# Side-chain swaps in a minibinder against a DUF4411 protein

The target is a DUF4411 domain-containing protein from Pseudomonadota, and the sequence used here may be just one domain of it.

Target sequence: MPDRMRYLFDSDVLISSARLHYSQNYCQIFWDWLVAGHEAGLFFSIDKVKNELVNGLEDNLSKWVQSPKVNNFFQPSLPSLAQWRNLSIMANDPEKSYKESAKNKFLDVERADAWLIAYAAHSGNFLIVTNEVSRPESKSDIKLPDAASWLNVKTVKLYDLLHKYAVDNFTLSHNGFGIGDKVAGSDSPNLFL

The site combines a largely helical stretch, from the target's Leu78 to Asn92, with a second segment running from Glu100 to Trp115. It offers nonpolar side chains such as Leu78, Leu81, Trp84 and Val109 among polar and charged ones such as Arg85, Asn104 and Glu110. The binder, a 93-residue minibinder, meets this surface with its first and fourth helices.

Starting binder: EIKEIGKDLGIKKRQVIKLLKLLYEEGGDDGDDEVIEAIELLAEDDDDPDDVLEKLEQIVEENPDSELAEILKALVDLIDYYRELVIRKALKA

The predicted pose of the binder on its target:
Amino acid sequence: MPDRMRYLFDSDVLISSARLHYSQNYCQIFWDWLVAGHEAGLFFSIDKVKNELVNGLEDNLSKWVQSPKVNNFFQPSLPSLAQWRNLSIMANDPEKSYKESAKNKFLDVERADAWLIAYAAHSGNFLIVTNEVSRPESKSDIKLPDAASWLNVKTVKLYDLLHKYAVDNFTLSHNGFGIGDKVAGSDSPNLFL
Amino acid sequence: EIKEIGKDLGIKKRQVIKLLKLLYEEGGDDGDDEVIEAIELLAEDDDDPDDVLEKLEQIVEENPDSELAEILKALVDLIDYYRELVIRKALKA
């Protein structure tokens, strides 16, 4: 079978999807789509992301990440430690001139960002799905897209991924707002947010 | 100054201890006594990291081609790098 790019989801994308854009209260199809993409061997994340999501309040996202449907969605990242070490070396390059606080934050072993990059570099054929914006001039904050480039790992925005796969995957409908006569159509909401 | 160097060393030691705890937890609570001993050695403020490295290398030698051995080799390399990094910063202070 031909090799294909896979996608590795960061914490902030999952959080914003759950709490802002694609809440399970009105957009369950997004979460079903994540599971389907995982079952197709396309969508993954790592244990450090799961840990960040579980350690918050008990909410629908925390329940989703702990459900059996996503047991293998969150992969073990510790085998990528050699690449994580390479990120530490590159962050501490004197020519980059990052503040110690920025390096300590980025290289906290419990934070997911560096592990996502290390996992992608170790495993190969991964793009990291993140909404973080590149800021290469910043010395006070190491952004995920900038650090990913150190190991030749590419990133994509969630909306790019949605345009690639969801445009043709989703069939949605809506029930209207109850104003006037209802037009014949699907019984389910047809929304993509 | 010496106080800032000591703080940086403490941060690095805590990161290594966290990695060892994660490694122990992923081993399914099989209770690798040498990983626990390495954690205990690192928690002591006055211990030489050479003792920790020796313990980790001993575990690697028991099964040198395993996934565990690959992770531990990377951890050894990280500890060596952190030691060198802290020394380099101290010499510039």

Every structure and every verdict on binding here comes from computation, with nothing measured. Each variant is compared with the parent sequence, meaning the best design up to that point.

## 1. Gln15Tyr and Ala74Phe

With Gln15Tyr and Ala74Phe together, predicted binding falls sharply. In the parent sequence, Gln15 on binder helix 1 rests against the target's Val109 and hydrogen-bonds to its backbone. Ala74, on binder helix 4, sits against the target's Leu81 and Ala82.

The variant cannot be placed reliably on the target, so its contacts are unknown. Both swaps introduce aromatic rings, which may crowd the interface, but neither can be blamed individually. Both are dropped.

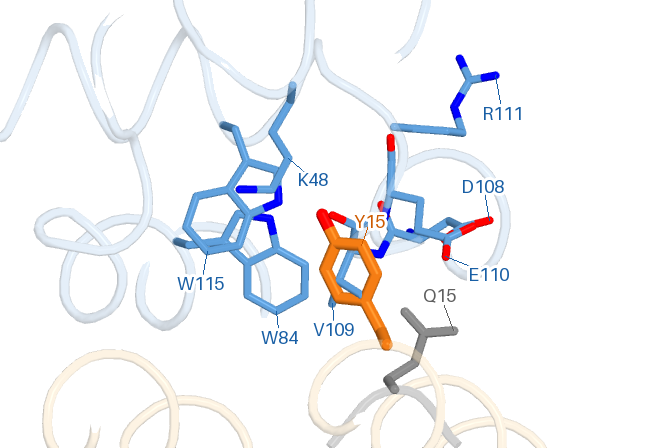
Gln15Tyr laid onto the earlier design's pose near the target's Trp84, Val109 and Glu110, with the old side chain gray, the new one orange and target residues blue. Throughout, dashed lines are the polar contacts of just the one model drawn; the text goes by what most predictions agree on, which may be fewer bonds.

## 2. Tyr81Phe

For the Tyr81Phe variant, binding is predicted to stay about the same. The binder's Tyr81, on helix 4, lies against the target's Ser88 and Ile89, and phenylalanine keeps both contacts. The swap removes only a hydroxyl, which suggests that the ring provides what this patch needs. The parent sequence stays as it is.

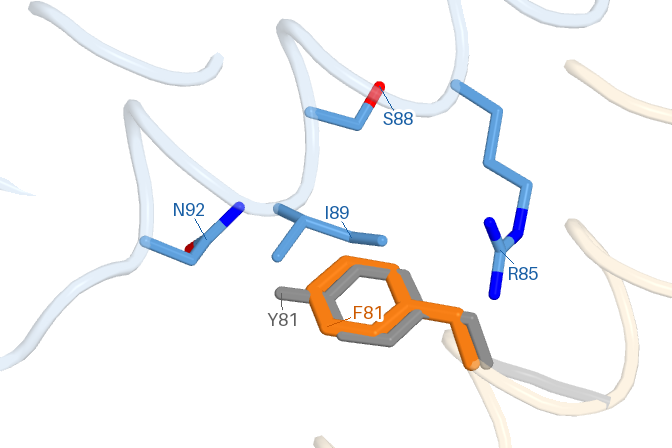
Tyr81Phe beside the target's Arg85, Ser88, Ile89 and Asn92.

## 3. Leu23Asn

The complex bearing Leu23Asn is expected to be far looser than that of the parent sequence. Leu23, on binder helix 1, makes a nonpolar contact with the target's Leu78. With asparagine there, no dependable bound arrangement emerges.

Asparagine is close to leucine in size, but its amide needs hydrogen-bond partners that a leucine side chain cannot supply. Placing a polar group against this greasy surface plausibly explains the loss. The swap is discarded.

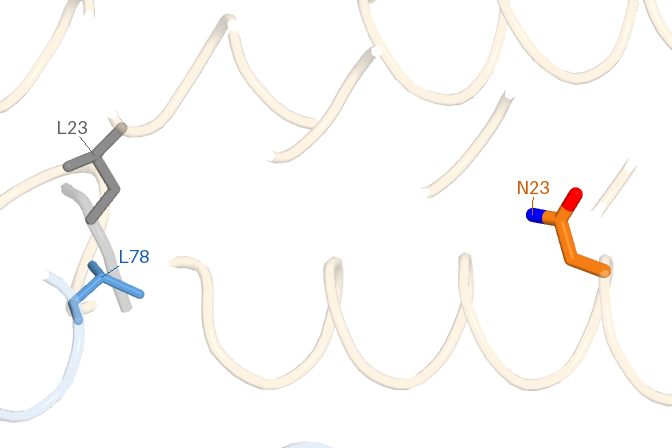
Leu23Asn laid onto the earlier design's pose, next to the target's Leu78.

## 4. Leu23Ile

Leu23Ile brings a gain in predicted binding. The binder's Ile23 touches the target's Leu78, just as leucine does, so the contacts alone do not explain the improvement. Isoleucine keeps the same size and nonpolar character but branches closer to the backbone, and that shape may fit better. Ile23 becomes part of the parent sequence.

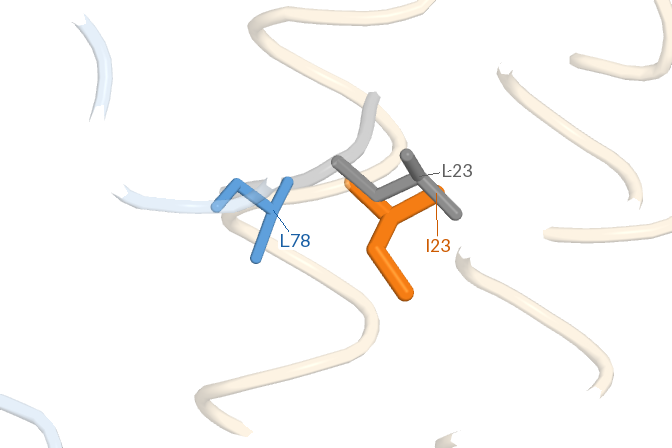
Leu23Ile next to the target's Leu78.

## 5. Gln15Tyr and Ala74Val

For the variant combining Gln15Tyr and Ala74Val, modelled binding deteriorates greatly. The binder's Gln15 normally engages the target's Val109, and its Ala74 meets the target's Leu81 and Ala82, but the variant's position on the target is too uncertain to show what replaces these contacts.

Valine is much smaller than the phenylalanine tried earlier at binder position 74, yet the result is similar. Suspicion falls on the shared Tyr15, although it is never tested alone. Neither swap is kept.

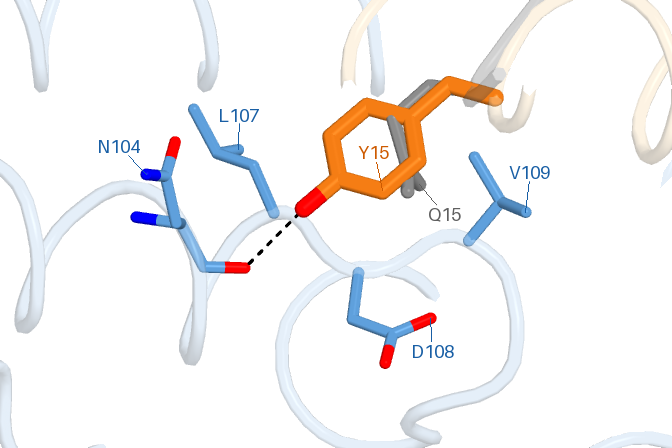
Gln15Tyr with the target's Asn104, Leu107, Asp108 and Val109.

## 6. Tyr81Phe with Ile23 in place

The complex bearing Tyr81Phe is predicted to be no different in strength from that of the parent sequence, which now carries Ile23. The binder's ring stays against the target's Ser88 and Ile89 and also reaches Asn92. Nearby, the binder's Asp77 loses a backbone hydrogen bond with the target's Arg85. These shifts either offset each other or matter little, and the swap is not adopted.

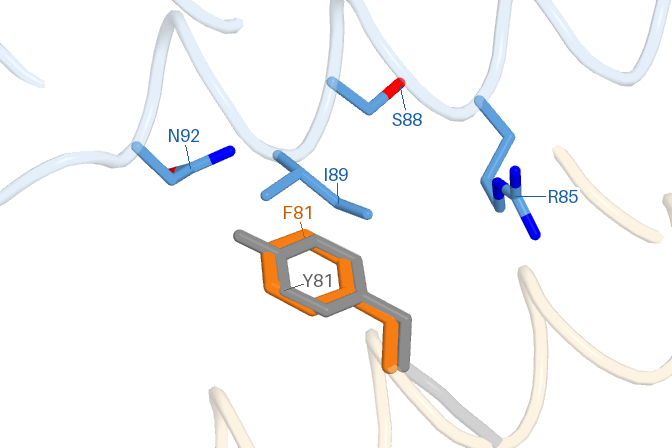
Tyr81Phe among the target's Arg85, Ser88, Ile89 and Asn92.

## 7. Ile71Val

Ile71Val produces no real change in predicted binding. Ile71, on binder helix 4, covers the target's loop residues Leu78 and Pro79. Valine, one carbon shorter, holds on to the leucine but no longer reaches the proline. That proline contact therefore looks dispensable. The parent sequence retains isoleucine.

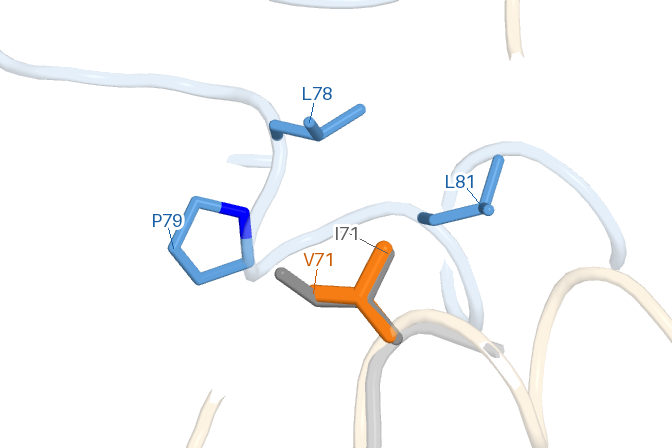
Ile71Val near the target's Leu78, Pro79 and Leu81.

## 8. Gln15Arg and Tyr81Phe

For the variant with Gln15Arg and Tyr81Phe, binding is predicted to improve. Binder position 15 gives up glutamine's contacts with the target's Val109. Arginine instead lies along the target's Trp84 and Leu107, and hydrogen-bonds to Asn104 and to the Leu107 backbone. The binder's Phe81 touches the target's Ile89 and Asn92, leaving Ser88 to the binder's Tyr82.

The rest of the interface adjusts too. The binder's Asp77 trades its backbone hydrogen bond with the target's Arg85 for a salt bridge, and binder Ile71 picks up the target's Leu81. The binder's Lys18 loses its contact and salt bridge with the target's Glu110.

Since Tyr81Phe alone is neutral in this same parent sequence, Arg15 is the likely source of the gain, though the two may cooperate. Its long, flexible chain can lie against nonpolar surface while its tip finds polar partners. Both swaps are carried forward.

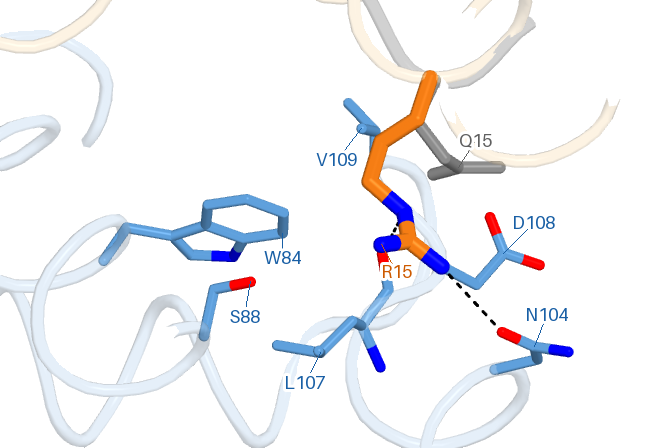
Gln15Arg with the target's Trp84, Asn104, Leu107 and Val109.

## 9. Ile71Leu and Ala74Thr

The complex bearing Ile71Leu and Ala74Thr is expected to be about as tight as that of the parent sequence. The binder's Leu71 keeps the target's Leu78 and Leu81 but lets go of Pro79. Binder Thr74 retains alanine's contacts with the target's Leu81 and Ala82 and extends to Arg85. The binder's Lys18 also gains a salt bridge with the target's Asp108.

The added contacts bring no net benefit. Still, threonine is about the size of valine, so its tolerance here adds to the suspicion of Tyr15 in variant 5. Neither swap is retained.

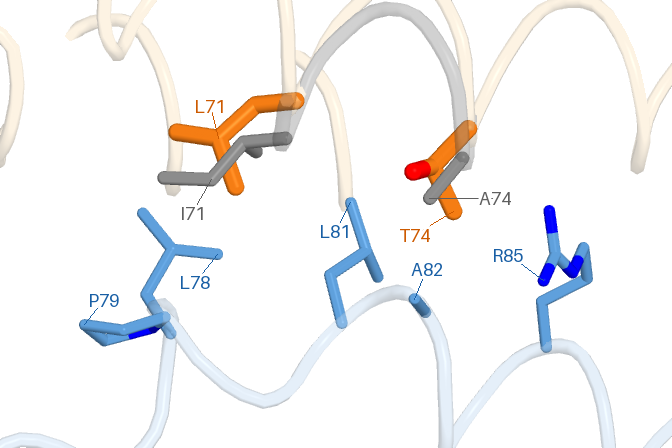
Ala74Thr and Ile71Leu facing the target's Leu78, Pro79, Leu81, Ala82 and Arg85.

## 10. Ile11Val

With Ile11Val, predicted binding holds level. Ile11, on binder helix 1, leans on the target's Asn104, whereas the shorter valine only grazes it. A hydrocarbon side chain against a polar amide probably contributes little, which would explain why loosening the contact goes unpunished. Ile11 stays.

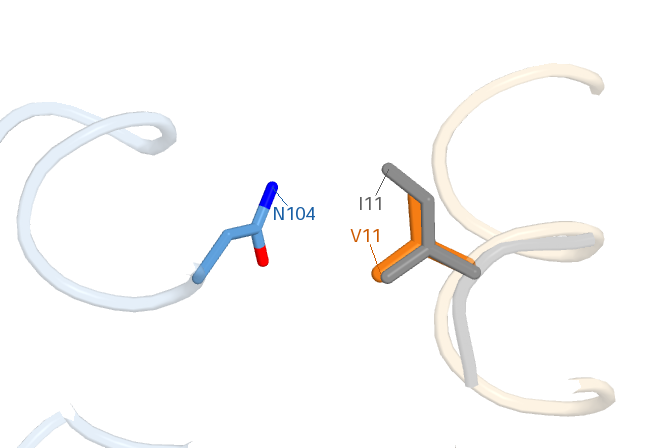
Ile11Val beside the target's Asn104.

## 11. Glu61Ala

For the Glu61Ala variant, computed binding persists essentially unchanged. This position lies on binder helix 3, and neither residue makes lasting contact with the target. Removing a negative charge away from the interface has no evident effect, and the swap is set aside.

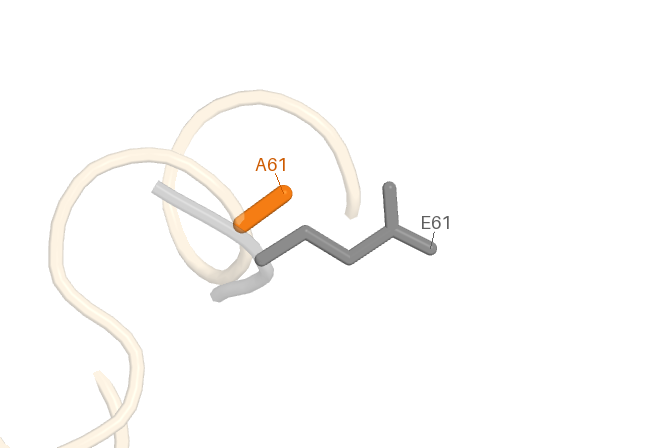
Glu61Ala, with no target residue close enough to be drawn.

## 12. Arg15Ile and Asp77Glu

The complex bearing Arg15Ile and Asp77Glu is predicted to match that of the parent sequence. The binder's Ile15 touches the target's Trp84 and Val109, giving up arginine's contact with Leu107 and its hydrogen bonds. Binder Glu77 preserves aspartate's contact and salt bridge with the target's Arg85, while binder Tyr82 slips away from the target's Ser88.

This tempers the reading of variant 8. Unless the glutamate is compensating, arginine's hydrogen bonds are not essential. What arginine and isoleucine share, and glutamine lacks, is contact with the target's Trp84, which may be the more important feature. The parent sequence is unchanged.

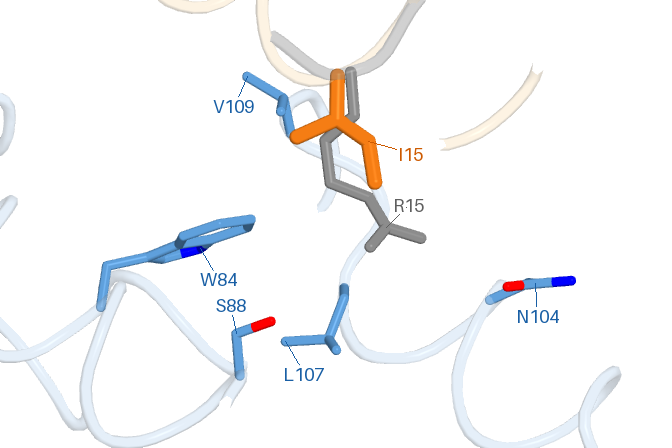
Arg15Ile with the target's Trp84, Asn104, Leu107 and Val109.

## 13. Ile2Leu and Leu85Ile

Ile2Leu and Leu85Ile together leave predicted binding where it is. Binder position 2, at the start of helix 1, stays clear of the target with either residue. On binder helix 4, Ile85 meets the target's Asn92 as leucine does. Branching appears to matter less here than at binder position 23, and neither swap is taken up.

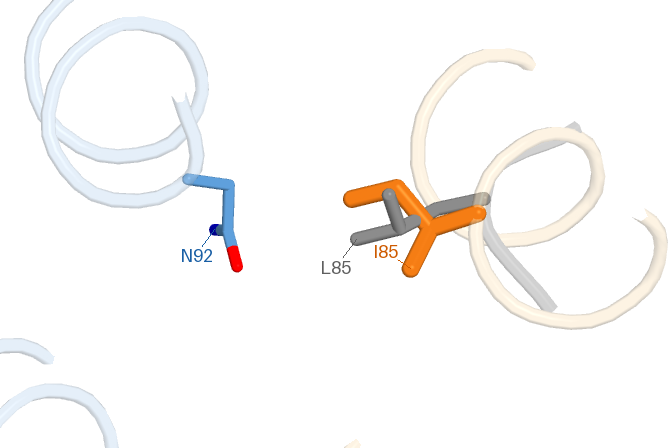
Leu85Ile beside the target's Asn92.

## 14. Arg15Phe and Ile23Phe

For the variant with Arg15Phe and Ile23Phe, predicted binding worsens drastically. The swaps replace the binder's arginine against the target's Trp84, Leu107 and Asn104, and its isoleucine against the target's Leu78. No trustworthy bound structure results.

Lost hydrogen bonds seem an insufficient explanation, since the Ile15 variant does without them. A rigid ring may be too bulky at either position. Every variant with an aromatic residue at binder position 15 fares badly, but each carries a second swap, so the cause remains unresolved. Both swaps are rejected.

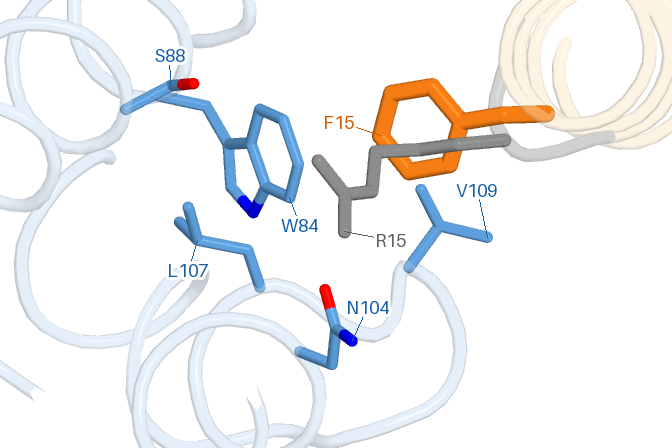
Arg15Phe among the target's Trp84, Asn104, Leu107 and Val109.

## 15. Ile71Leu

The complex bearing Ile71Leu alone is expected to be neither tighter nor looser than that of the parent sequence. The binder's leucine again keeps the target's Leu78 and Leu81 and loses Pro79. Elsewhere, binder Leu19 gains the target's Trp84, and binder Tyr82 loses the target's Ser88.

Isoleucine, valine and leucine all serve at binder position 71, suggesting that covering the target's Leu78 matters more than exact shape. Ile71 remains.

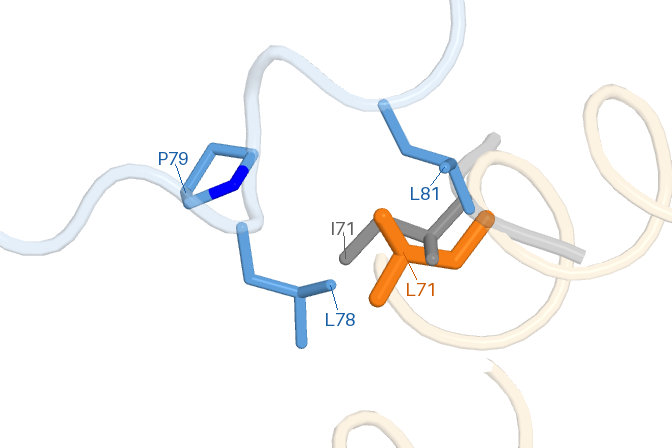
Ile71Leu near the target's Leu78, Pro79 and Leu81.

## 16. Asp80Gln

Asp80Gln makes no appreciable difference to predicted binding. Although it lies on binder helix 4 among interface residues, position 80 has no persistent contact with the target as either aspartate or glutamine. Its charge appears unimportant, and the swap is not kept.

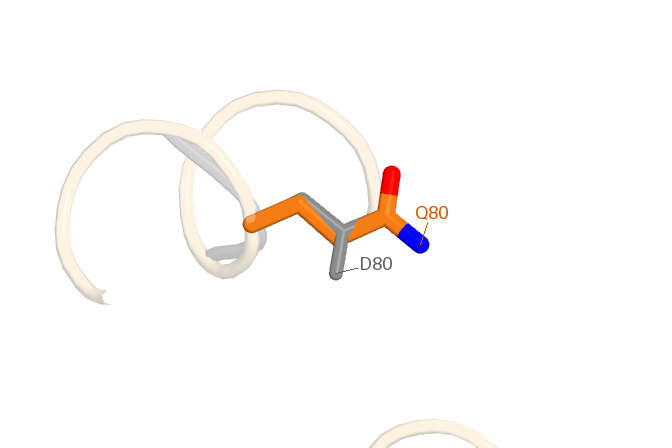
Asp80Gln, with no target residue near enough to be shown.

## The resulting design

The best design overall is variant 8, which differs from the start by Gln15Arg, Leu23Ile and Tyr81Phe. Its interface is modelled with confidence, and it is predicted to bind better than the starting binder.

Final binder: EIKEIGKDLGIKKRRVIKLLKLIYEEGGDDGDDEVIEAIELLAEDDDDPDDVLEKLEQIVEENPDSELAEILKALVDLIDFYRELVIRKALKA

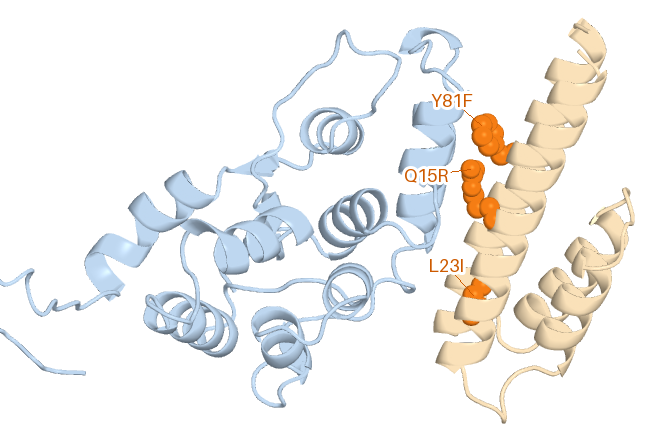
The whole final complex, with the target pale blue, the binder pale orange and the side chains that differ from the start as orange spheres.

## What this target wants from a binder

The predictions favor aliphatic cover over the target's Leu78 and Leu81. Binder position 23 is sensitive, with isoleucine preferred to leucine, while position 71 accepts any of the aliphatic residues tried. Alanine suffices at binder position 74, and threonine appears tolerated. The binder's Leu19, against the target's Leu81, Val109 and Trp115, and the binder's Leu78, against the target's Trp84 and Arg85, complete this core, though neither is varied.

At binder position 15, the predictions favor a nonaromatic side chain that reaches the target's Trp84: arginine, or possibly isoleucine. Along binder helix 4, either acid at position 77 pairs with the target's Arg85, and either tyrosine or phenylalanine at 81 covers the target's Ile89. The binder's Lys89 forms a salt bridge with the target's Glu100, but its value is untested, as is the cost of like charges between binder Asp8 and target Glu100, and between binder Glu26 and target Asp47.

The predictions argue most directly against asparagine at binder position 23, and by inference against similar polar residues there. Aromatic rings at 15 are also best avoided, with weaker warnings for phenylalanine at 23 and 74, all based on paired swaps. The changes tried at binder positions 2, 11, 61, 80 and 85 offer no predicted gain.